# An antibody Fv against a YgiT-type zinc finger protein

The starting design is an antibody Fv that sits along a helix of its target, a bacterial YgiT-type zinc finger domain-containing protein.

Target: MKPTDPASCPLCGGRQESGTTTFTAELGFGVVVIRNVPARICQQCGEAWIDDAVAEALERRVNDARVQRQQVAVFAM

Starting design: VH: EVQLQESGAELMKPGASVKISCKATGYTEPYFHSEWIKQRPGHSLEWIGEISTAFGEIYYNEKVKGKVTFTADASSNTAYMQLSSLTSEDSAVYYCARLDRKHNYWGQGTTLTVSS VL: DIELTQSPATLSVTPGDSVSLSCRASQSIYKNLHWYQQKSHESPRLLIKYADQLLSGIPSRFSGSGSGTDFTLSINSVETEDFGVYFCQQRSLSSGTFGGGTKLDIK

The predicted pose of the binder on its target:
């Protein structure tokens, strides 16, 4: 089970459900796109909320692309 | 409060294998990164590698490939490190750690002694 | 392989002093440099990640700076609880080299 359990949205208080989102990061010299990122999606405002472990995995990928000076990097989770 | 509990100290003979566990309590996210660090007495920290359930990936320090195997059991919130073909160079304290965006949690360390 | 050189090896100070610890990488690692503290008989503790991001719960007297090859950990007004060994670490997806450490001792 992949529970991003429903919880109140920090912005609007709406109900959240498990889903996915696409994350992008601009490097200046390049761009990173990460697809199928696990998230809790607010059913009221539509905001996607990412758990801290997932956010760390995203940051590691972005920083690796930055060191390697990749112009375009696309990943899927 | 998140706590990492490692399995207890091990006394092993050369050539044997050992599996060290790292169980998290109080950790509620569905994904984690579990890192493993070695420290021999009087030496610096040595990164062994990482198992990441967020991307389903495992990374080993090149120097330990073939020596170490990582596994994880998400249902029990436990990560494992197996060391094979033990030698005296494997005698050390082994730490597990978890890093998220804001926090870094550490186990208490597992002392492994390999003696003939 | 990336090497990290920490200096000085030992730094003796009185509580209240401000100190800077150096970590130099053998090649550019952008900001992929982390700082740990290890007190005697304790597990390491992460203080700063990505050169300058202070981790939650770490006192604000700690700060980090640098990018590329030269990195600094600063402690403003050292307290008695700060004595111990400080390690820098380079991290990539497949690498995690630690420096040799700087011991911060009471004078």
């Amino acid at each position: 089970m992949k529970p991003t359990d429903p919880a109140s949205c920090p912005l609007c208080g709406g109900r959240q459900e498990s889903g996915t989102t696409t994350f992008t990061a601009e490097l200046g010299f390049g761009v990173v796109v990460i697809r199928n990122v696990p998230a809790r999606i607010c059913q009221q405002c539509g905001e996607a909320w990412i758990d801290d472990a997932v956010a760390e995995a995203l940051e590691r990928r972005v920083n690796d692309a930055r060191v390697q000076r990749q112009q375009v990097a696309v990943f899927a989770m | 409060e998140v706590q990492l509990q490692e399995s207890g100290a091990e006394l092993m003979k050369p050539g044997a294998s050992v599996k060290i566990s790292c169980k998290a309590t109080g950790y509620t996210e569905p994904y984690f990164h579990s890192e493993w660090i070695k420290q021999r007495p009087g030496h610096s920290l040595e990164w062994i590698g990482e198992i990441s359930t967020a991307f389903g990936e495992i990374y080993y320090n090149e120097k330990v490939k073939g020596k170490v195997t990582f596994t994880a059991d998400a249902s029990s919130n436990t990560a494992y490190m197996q060391l094979s073909s033990l030698t005296s160079e494997d005698s050390a304290v082994y730490y597990c750690a978890r890093l998220d965006r804001k926090h870094n949690y550490w186990g208490q360390g597992t002392t492994l002694t390999v003696s003939s | 392989d990336i090497e990290l050189t920490q200096s000085p090896a030992t730094l003796s100070v009185t509580p209240g002093d401000s100190v800077s610890l150096s970590c130099r990488a053998s090649q550019s690692i952008y900001k992929n440099l982390h700082w740990y503290q290890q007190k005697s008989h304790e597990s390491p503790r992460l203080l700063i990640k990505y050169a300058d991001q202070l981790l939650s719960g770490i006192p604000s007297r700690f700060s980090g700076s640098g990018s590329g090859t030269d990195f600094t950990l600063s402690i403003n007004s050292v307290e008695t609880e700060d004595f111990g060994v400080y390690f820098c670490q380079q991290r990539s997806l497949s690498s995690g080299t630690f420096g040799g450490g700087t011991k911060l001792d009471i004078k």

Binder residues are marked HC (heavy chain) or LC (light chain), and unmarked residues belong to the target. Numbering is sequential along each chain.

HC loops cover the start of the helix near Asp51 and Asp52 and form salt bridges with Arg60 and Arg61. The LC reaches from Glu56 to Arg66. All structures and outcomes here are computed, and none has been measured in a laboratory.

Each round alters the baseline, the best design so far, and its substitutions carry forward only where stated.

## The acidic patch

Round 1. LC Lys49, in the framework, forms a salt bridge with Glu56. What does LC Lys49Glu do?

Prediction: The substitution is predicted to be harmless. The new glutamate lies near the like charges of Glu56 and Glu59 at no apparent cost, so the bridge probably contributes little.

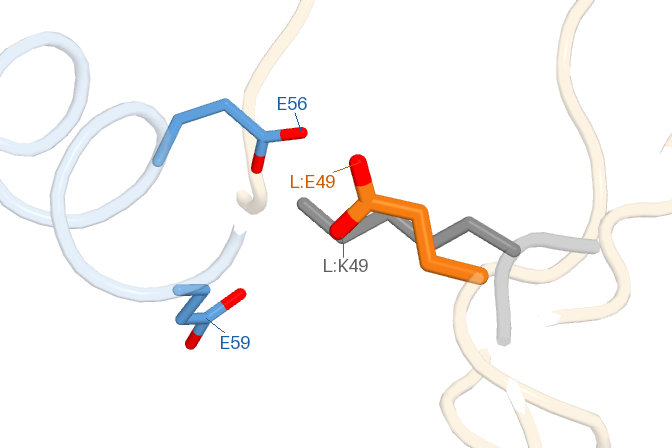
LC Lys49Glu beside Glu56 and Glu59, with the old side chain gray, the new one orange and target residues blue. Throughout, dashed lines are the polar contacts of just the one model drawn; the text follows the consensus of the predictions, so the two can differ.

Round 2. HC Glu29 lies near acidic Asp51 and Asp52 and hydrogen-bonds to the backbone of Asp52 and Ala53. How does HC Glu29Tyr fare?

Prediction: It ranks level with the baseline. Tyrosine rests against both aspartates and hydrogen-bonds to Asp52, perhaps trading one adequate set of contacts for another.

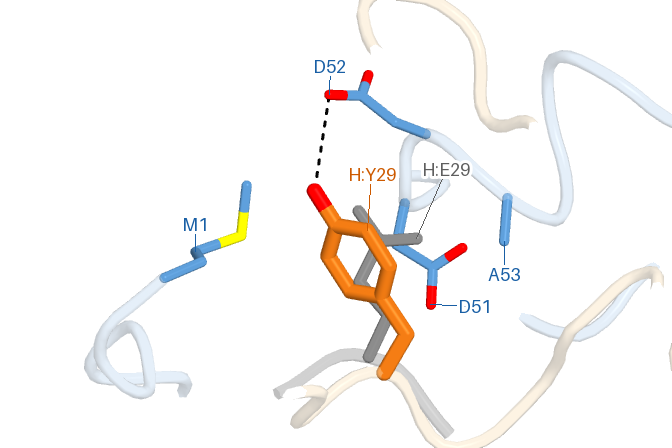
HC Glu29Tyr with Asp51, Asp52 and Ala53.

## Along the helix

Round 3. HC Ser52 has no consistent target contact, while LC Leu93 lies against Arg60, Arg61 and Asp64. What follows from HC Ser52Leu/LC Leu93Ile?

Prediction: The modelled interface improves greatly, and this becomes the baseline. HC Leu52 grazes Ala57 and Arg60. LC Ile93 stays against both arginines, and its backbone hydrogen-bonds to Asp64. A better fit along the helix may be responsible, but neither substitution can be credited alone.

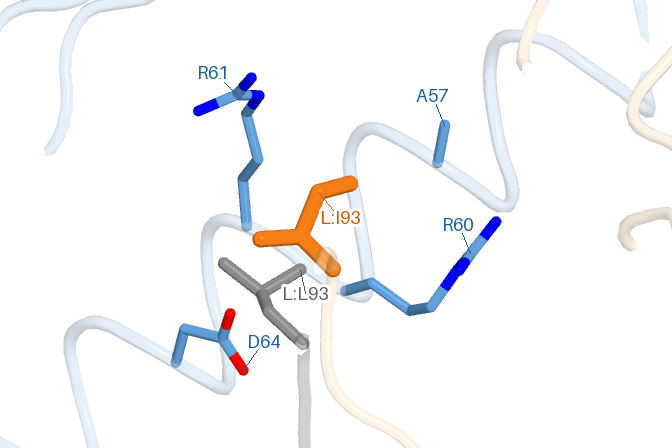
LC Leu93Ile with Arg60, Arg61 and Asp64.

Round 4. HC Ala54 brushes Pro38, Val54 and Met77, and HC Asp100 meets Ala53 and the like-charged Asp52. What is the effect of HC Ala54Gly/Asp100Arg?

Prediction: The pair is strongly disfavored by the calculation. HC Arg100 gains a salt bridge with Asp52, but HC Gly54 makes no lasting contact, and HC Glu29 loses its hydrogen bonds to the target backbone. The new bridge may come at the expense of neighboring contacts.

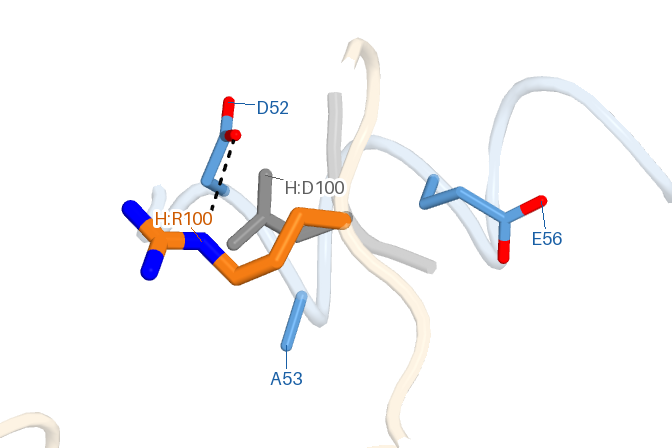
HC Asp100Arg with Asp52, Ala53 and Glu56.

Round 5. HC His33 rests on Ala53. How does HC His33Asn compare?

Prediction: It is predicted to bind better and is carried forward. Asparagine keeps the packing and adds a hydrogen bond to the Ala53 backbone, suggesting that a compact amide suits this spot.

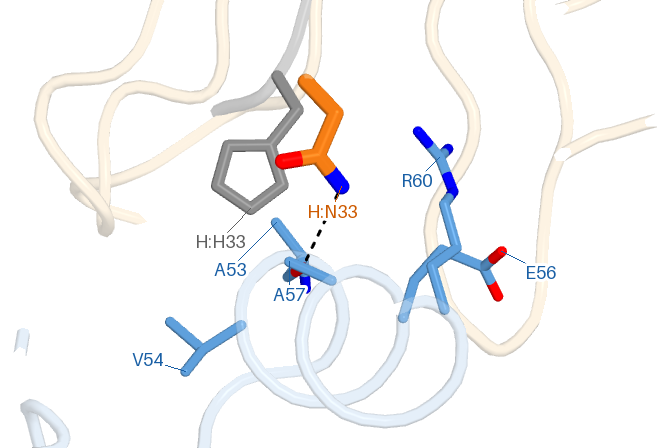
HC His33Asn with Ala53, Glu56 and Ala57.

Round 6. HC Leu99 lies against Glu56, and LC Ser92 skims Arg60 and Asp64. What happens with HC Leu99Arg/LC Ser92Lys?

Prediction: The ranking is essentially unchanged, and the baseline stays. HC Arg99 still meets Glu56, and the LC Lys92 backbone hydrogen-bonds to Arg60. LC Lys49 and LC Tyr50 lose their polar links to Glu56, so gains and losses may cancel.

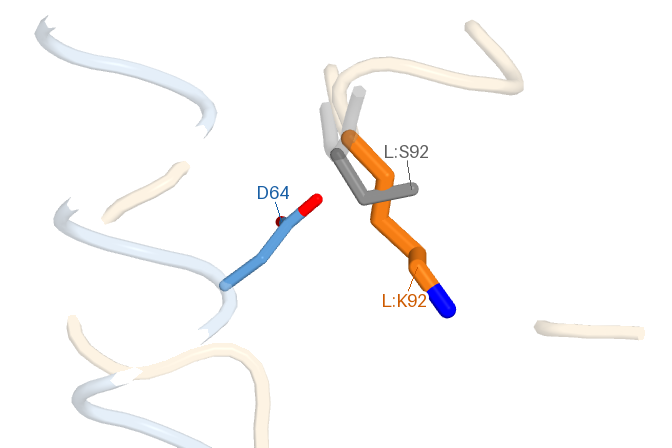
LC Ser92Lys with Asp64.

Round 7. HC Phe32 only just reaches Ala53, and LC Arg91 sits near the like charge of Arg60. Where does HC Phe32Val/LC Arg91Glu rank?

Prediction: It ranks far lower, and the binder can no longer be placed reliably, so contacts offer no explanation. Either original residue might help hold its loop in shape.

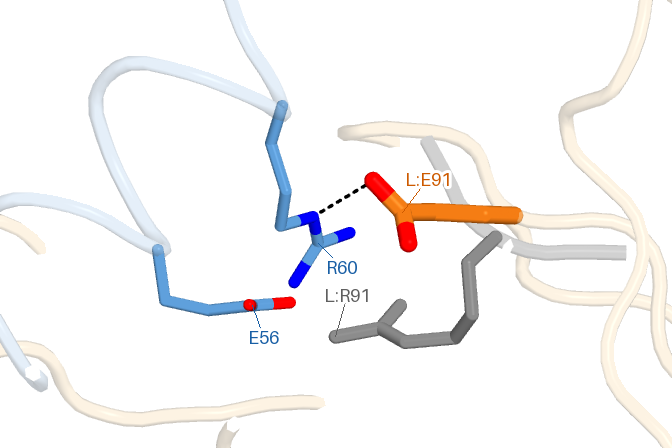
LC Arg91Glu with Glu56 and Arg60.

## The start of the helix

Round 8. HC Pro30 lightly touches Asp51, as HC Ala54 does Pro38 and Val54. What comes of HC Pro30Glu/Ala54Gly?

Prediction: The pair is predicted to be helpful and joins the baseline. The backbones of HC Glu30 and HC Tyr31 now hydrogen-bond to Asp51. HC Gly54 keeps its light contacts, and HC Phe55 reaches Val37. Replacing proline frees a backbone NH, which may help, although the two effects are not separated. Glycine's presence here also points to HC Arg100 as the likelier problem in round 4.

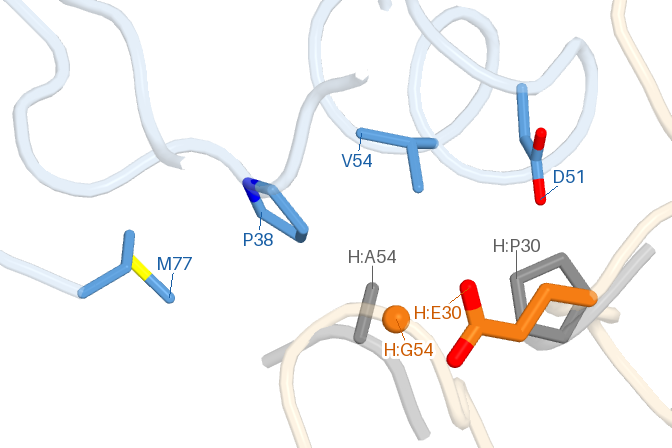
HC Pro30Glu/Ala54Gly with Pro38, Asp51, Val54 and Met77.

Round 9. HC Glu29 now lies against Asp51 and Asp52 and hydrogen-bonds to the Asp52 backbone. What does HC Glu29Ile do?

Prediction: The modelled interface deteriorates sharply, leaving no trustworthy binding arrangement. Glutamate and the tyrosine tolerated earlier both hydrogen-bond to Asp52. Isoleucine's side chain cannot, which may explain the difference.

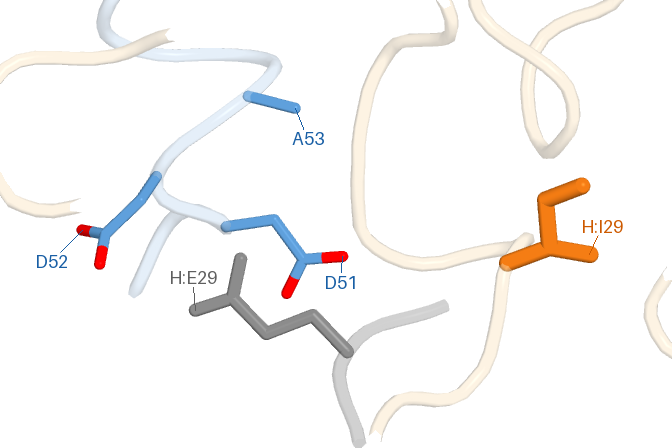
HC Glu29Ile laid onto the earlier design's pose, with Asp51, Asp52 and Ala53.

## The arginines and the neighboring hydrophobic patch

Round 10. HC Leu52 grazes Ala57 and Arg60, while LC Ile93 lies against Arg60 and Arg61 and bonds to Asp64 through its backbone. How does HC Leu52Asp/LC Ile93Lys fare?

Prediction: This variant is predicted to bind worse. HC Asp52 forms a salt bridge with Arg61, while LC Lys93 keeps the Asp64 bond but loses the packing on Arg60. One or both positions seem to prefer a nonpolar side chain.

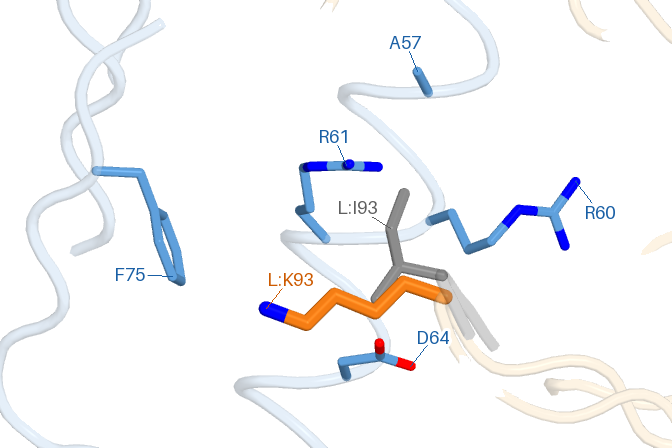
LC Ile93Lys with Arg60, Arg61 and Asp64.

Round 11. HC Gly54 makes glancing contact with Pro38 and Val54. What is the effect of HC Gly54Phe?

Prediction: It ranks lower. The new ring covers Val54, Ala57 and Met77, while HC Phe55 loses Val37, Pro38 and Val54. The adjacent rings appear to compete for one hydrophobic patch.

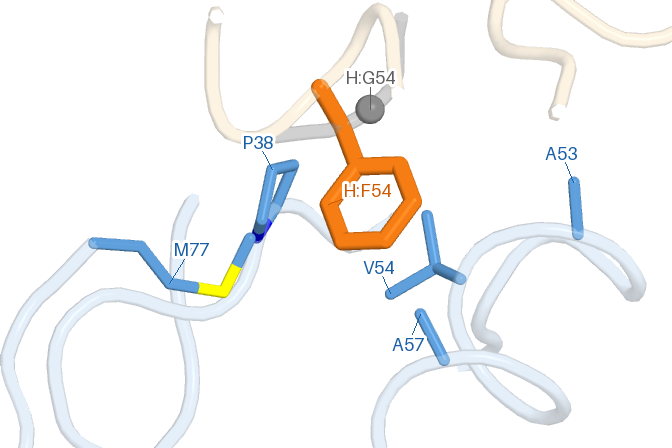
HC Gly54Phe with Pro38, Val54, Ala57 and Met77.

Round 12. With HC Gly54 brushing Pro38 and Val54, and LC Ser92 skimming Arg60 and Asp64, what follows from HC Gly54Tyr/LC Ser92Gly?

Prediction: The calculation disfavors the pair. HC Tyr54 settles on Pro38, Val54, Ala57 and Met77, and HC Phe55 gives up Val37, Val54 and Ala57. Competition again seems likely, though LC Gly92, which only grazes Arg60, may contribute.

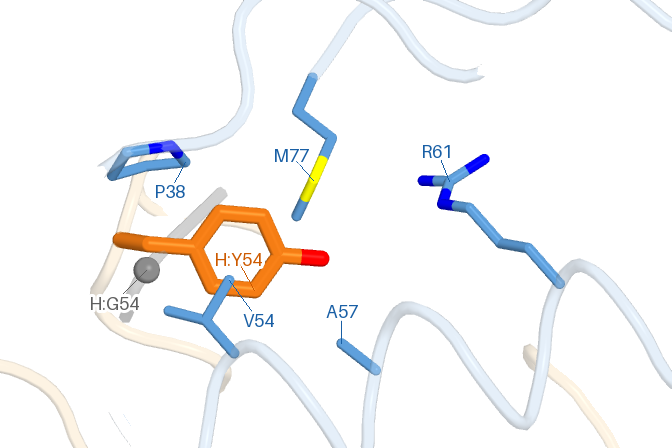
HC Gly54Tyr with Pro38, Val54, Ala57 and Met77.

## The helix face around Ala53 and Ala57

Round 13. HC Asn33 hydrogen-bonds to the Ala53 backbone, and HC Lys102 forms a salt bridge with Asp52. What happens with HC Asn33Ala/Lys102Ser?

Prediction: Together they are predicted to be harmful. HC Ala33 scarcely reaches Ala53, and HC Ser102 replaces the bridge with a hydrogen bond. Either loss could account for the decline.

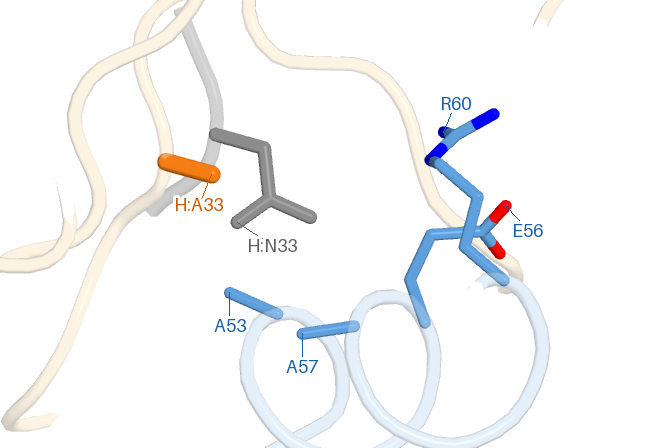
HC Asn33Ala with Ala53, Glu56 and Ala57.

Round 14. HC Asn33 both rests on and bonds to Ala53, while LC Ser92 lightly contacts Arg60 and Asp64. Where does HC Asn33Leu/LC Ser92Lys rank?

Prediction: It ranks much lower. HC Leu33 leaves Ala53 for Glu56, LC Lys92 just reaches Asp64, and HC Phe55 loses part of its patch. Since LC Lys92 is tolerated in round 6, the leucine is the likelier cause.

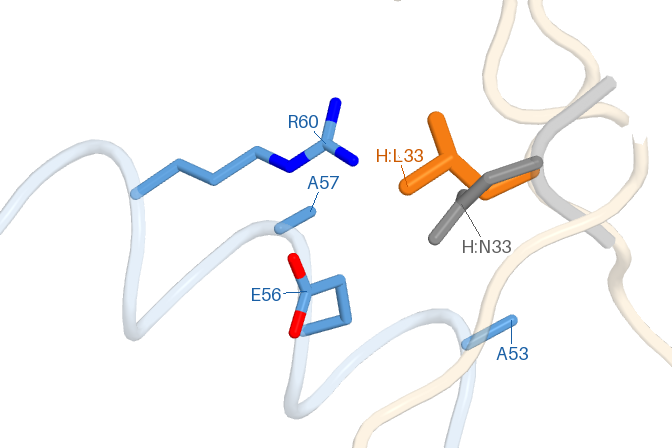
HC Asn33Leu with Ala53, Glu56 and Ala57.

Round 15. HC Gly54 skims Pro38 and Val54, and LC Ile93 contacts Arg60, Arg61 and Asp64. What comes of HC Gly54Asp/LC Ile93Arg?

Prediction: The design is predicted to bind far worse. LC Arg93 gains a salt bridge with Asp64 but lies close to positive Arg61. HC Asp54 meets Val54, which HC Phe55 loses along with Val37. Both repulsion and a charge on a hydrophobic surface may be at work.

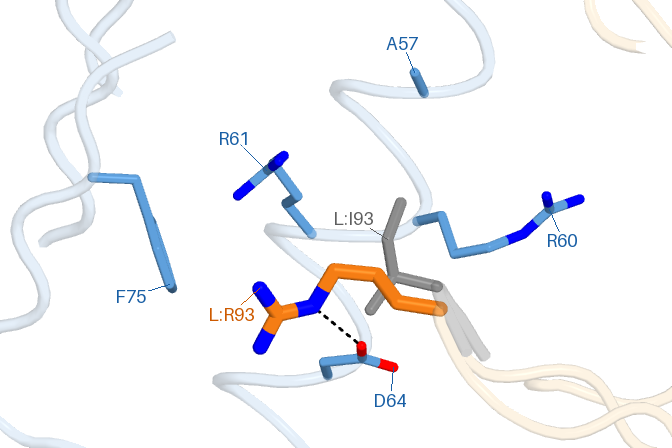
LC Ile93Arg with Arg60, Arg61, Asp64 and Phe75.

Round 16. HC Tyr31 lies against Pro38, Asp51 and Val54, while HC Glu57 forms a salt bridge with Arg61 and touches Met77. How does HC Tyr31Arg/Glu57Tyr compare?

Prediction: The modelled interface deteriorates greatly. HC Arg31 loses Pro38, HC Tyr57 rests on Ala57 without the bridge, and HC Asn33 parts from Ala53. The lost ring, the lost charge pairing or both may be responsible.

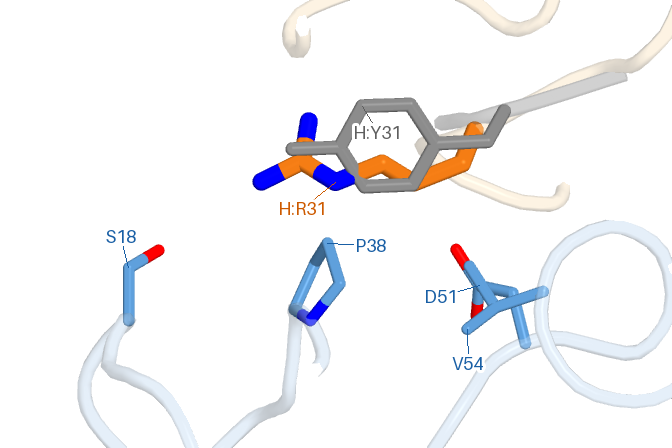
HC Tyr31Arg with Pro38, Asp51 and Val54.

## The whole interface

The best design is the baseline from round 8, carrying HC Pro30Glu/His33Asn/Ser52Leu/Ala54Gly and LC Leu93Ile. It ranks far higher than the start, and its interface is predicted with confidence.

Final design: VH: EVQLQESGAELMKPGASVKISCKATGYTEEYFNSEWIKQRPGHSLEWIGEILTGFGEIYYNEKVKGKVTFTADASSNTAYMQLSSLTSEDSAVYYCARLDRKHNYWGQGTTLTVSS VL: DIELTQSPATLSVTPGDSVSLSCRASQSIYKNLHWYQQKSHESPRLLIKYADQLLSGIPSRFSGSGSGTDFTLSINSVETEDFGVYFCQQRSISSGTFGGGTKLDIK

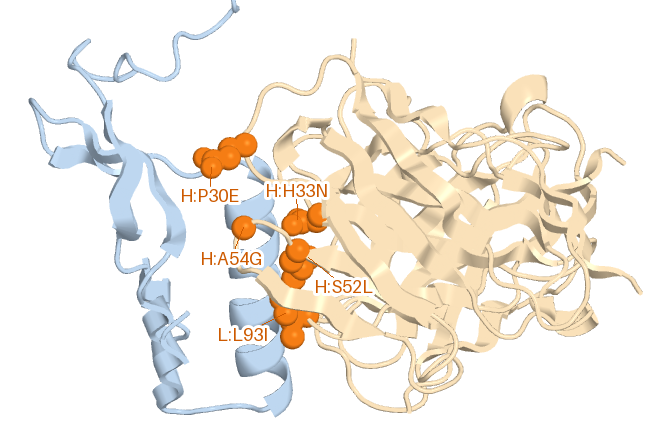
The final complex, with the target pale blue, the binder pale orange and side chains that differ from the start as orange spheres.

At the start of the helix, the predictions favor hydrogen bonding: a side chain at HC 29 that can bond to Asp52, a backbone at HC 30 and HC 31 that reaches Asp51, and asparagine at HC 33 for the Ala53 backbone. On the hydrophobic patch, they favor the rings of HC Tyr31 and HC Phe55, with a tiny residue at HC 54 to leave room. Near Arg60 and Arg61, they favor aliphatic side chains at HC 52 and LC 93, alongside the salt bridges from HC Glu50 and HC Glu57. Several of these preferences rest on paired substitutions or on modelled contacts alone.

The predictions argue against bulk or negative charge at HC 54, and against purely nonpolar side chains at HC 29 or HC 33. They also give no support to adding a charge just to match a nearby one, since the variants with new salt bridges from HC 100, HC 52 or LC 93 all rank lower.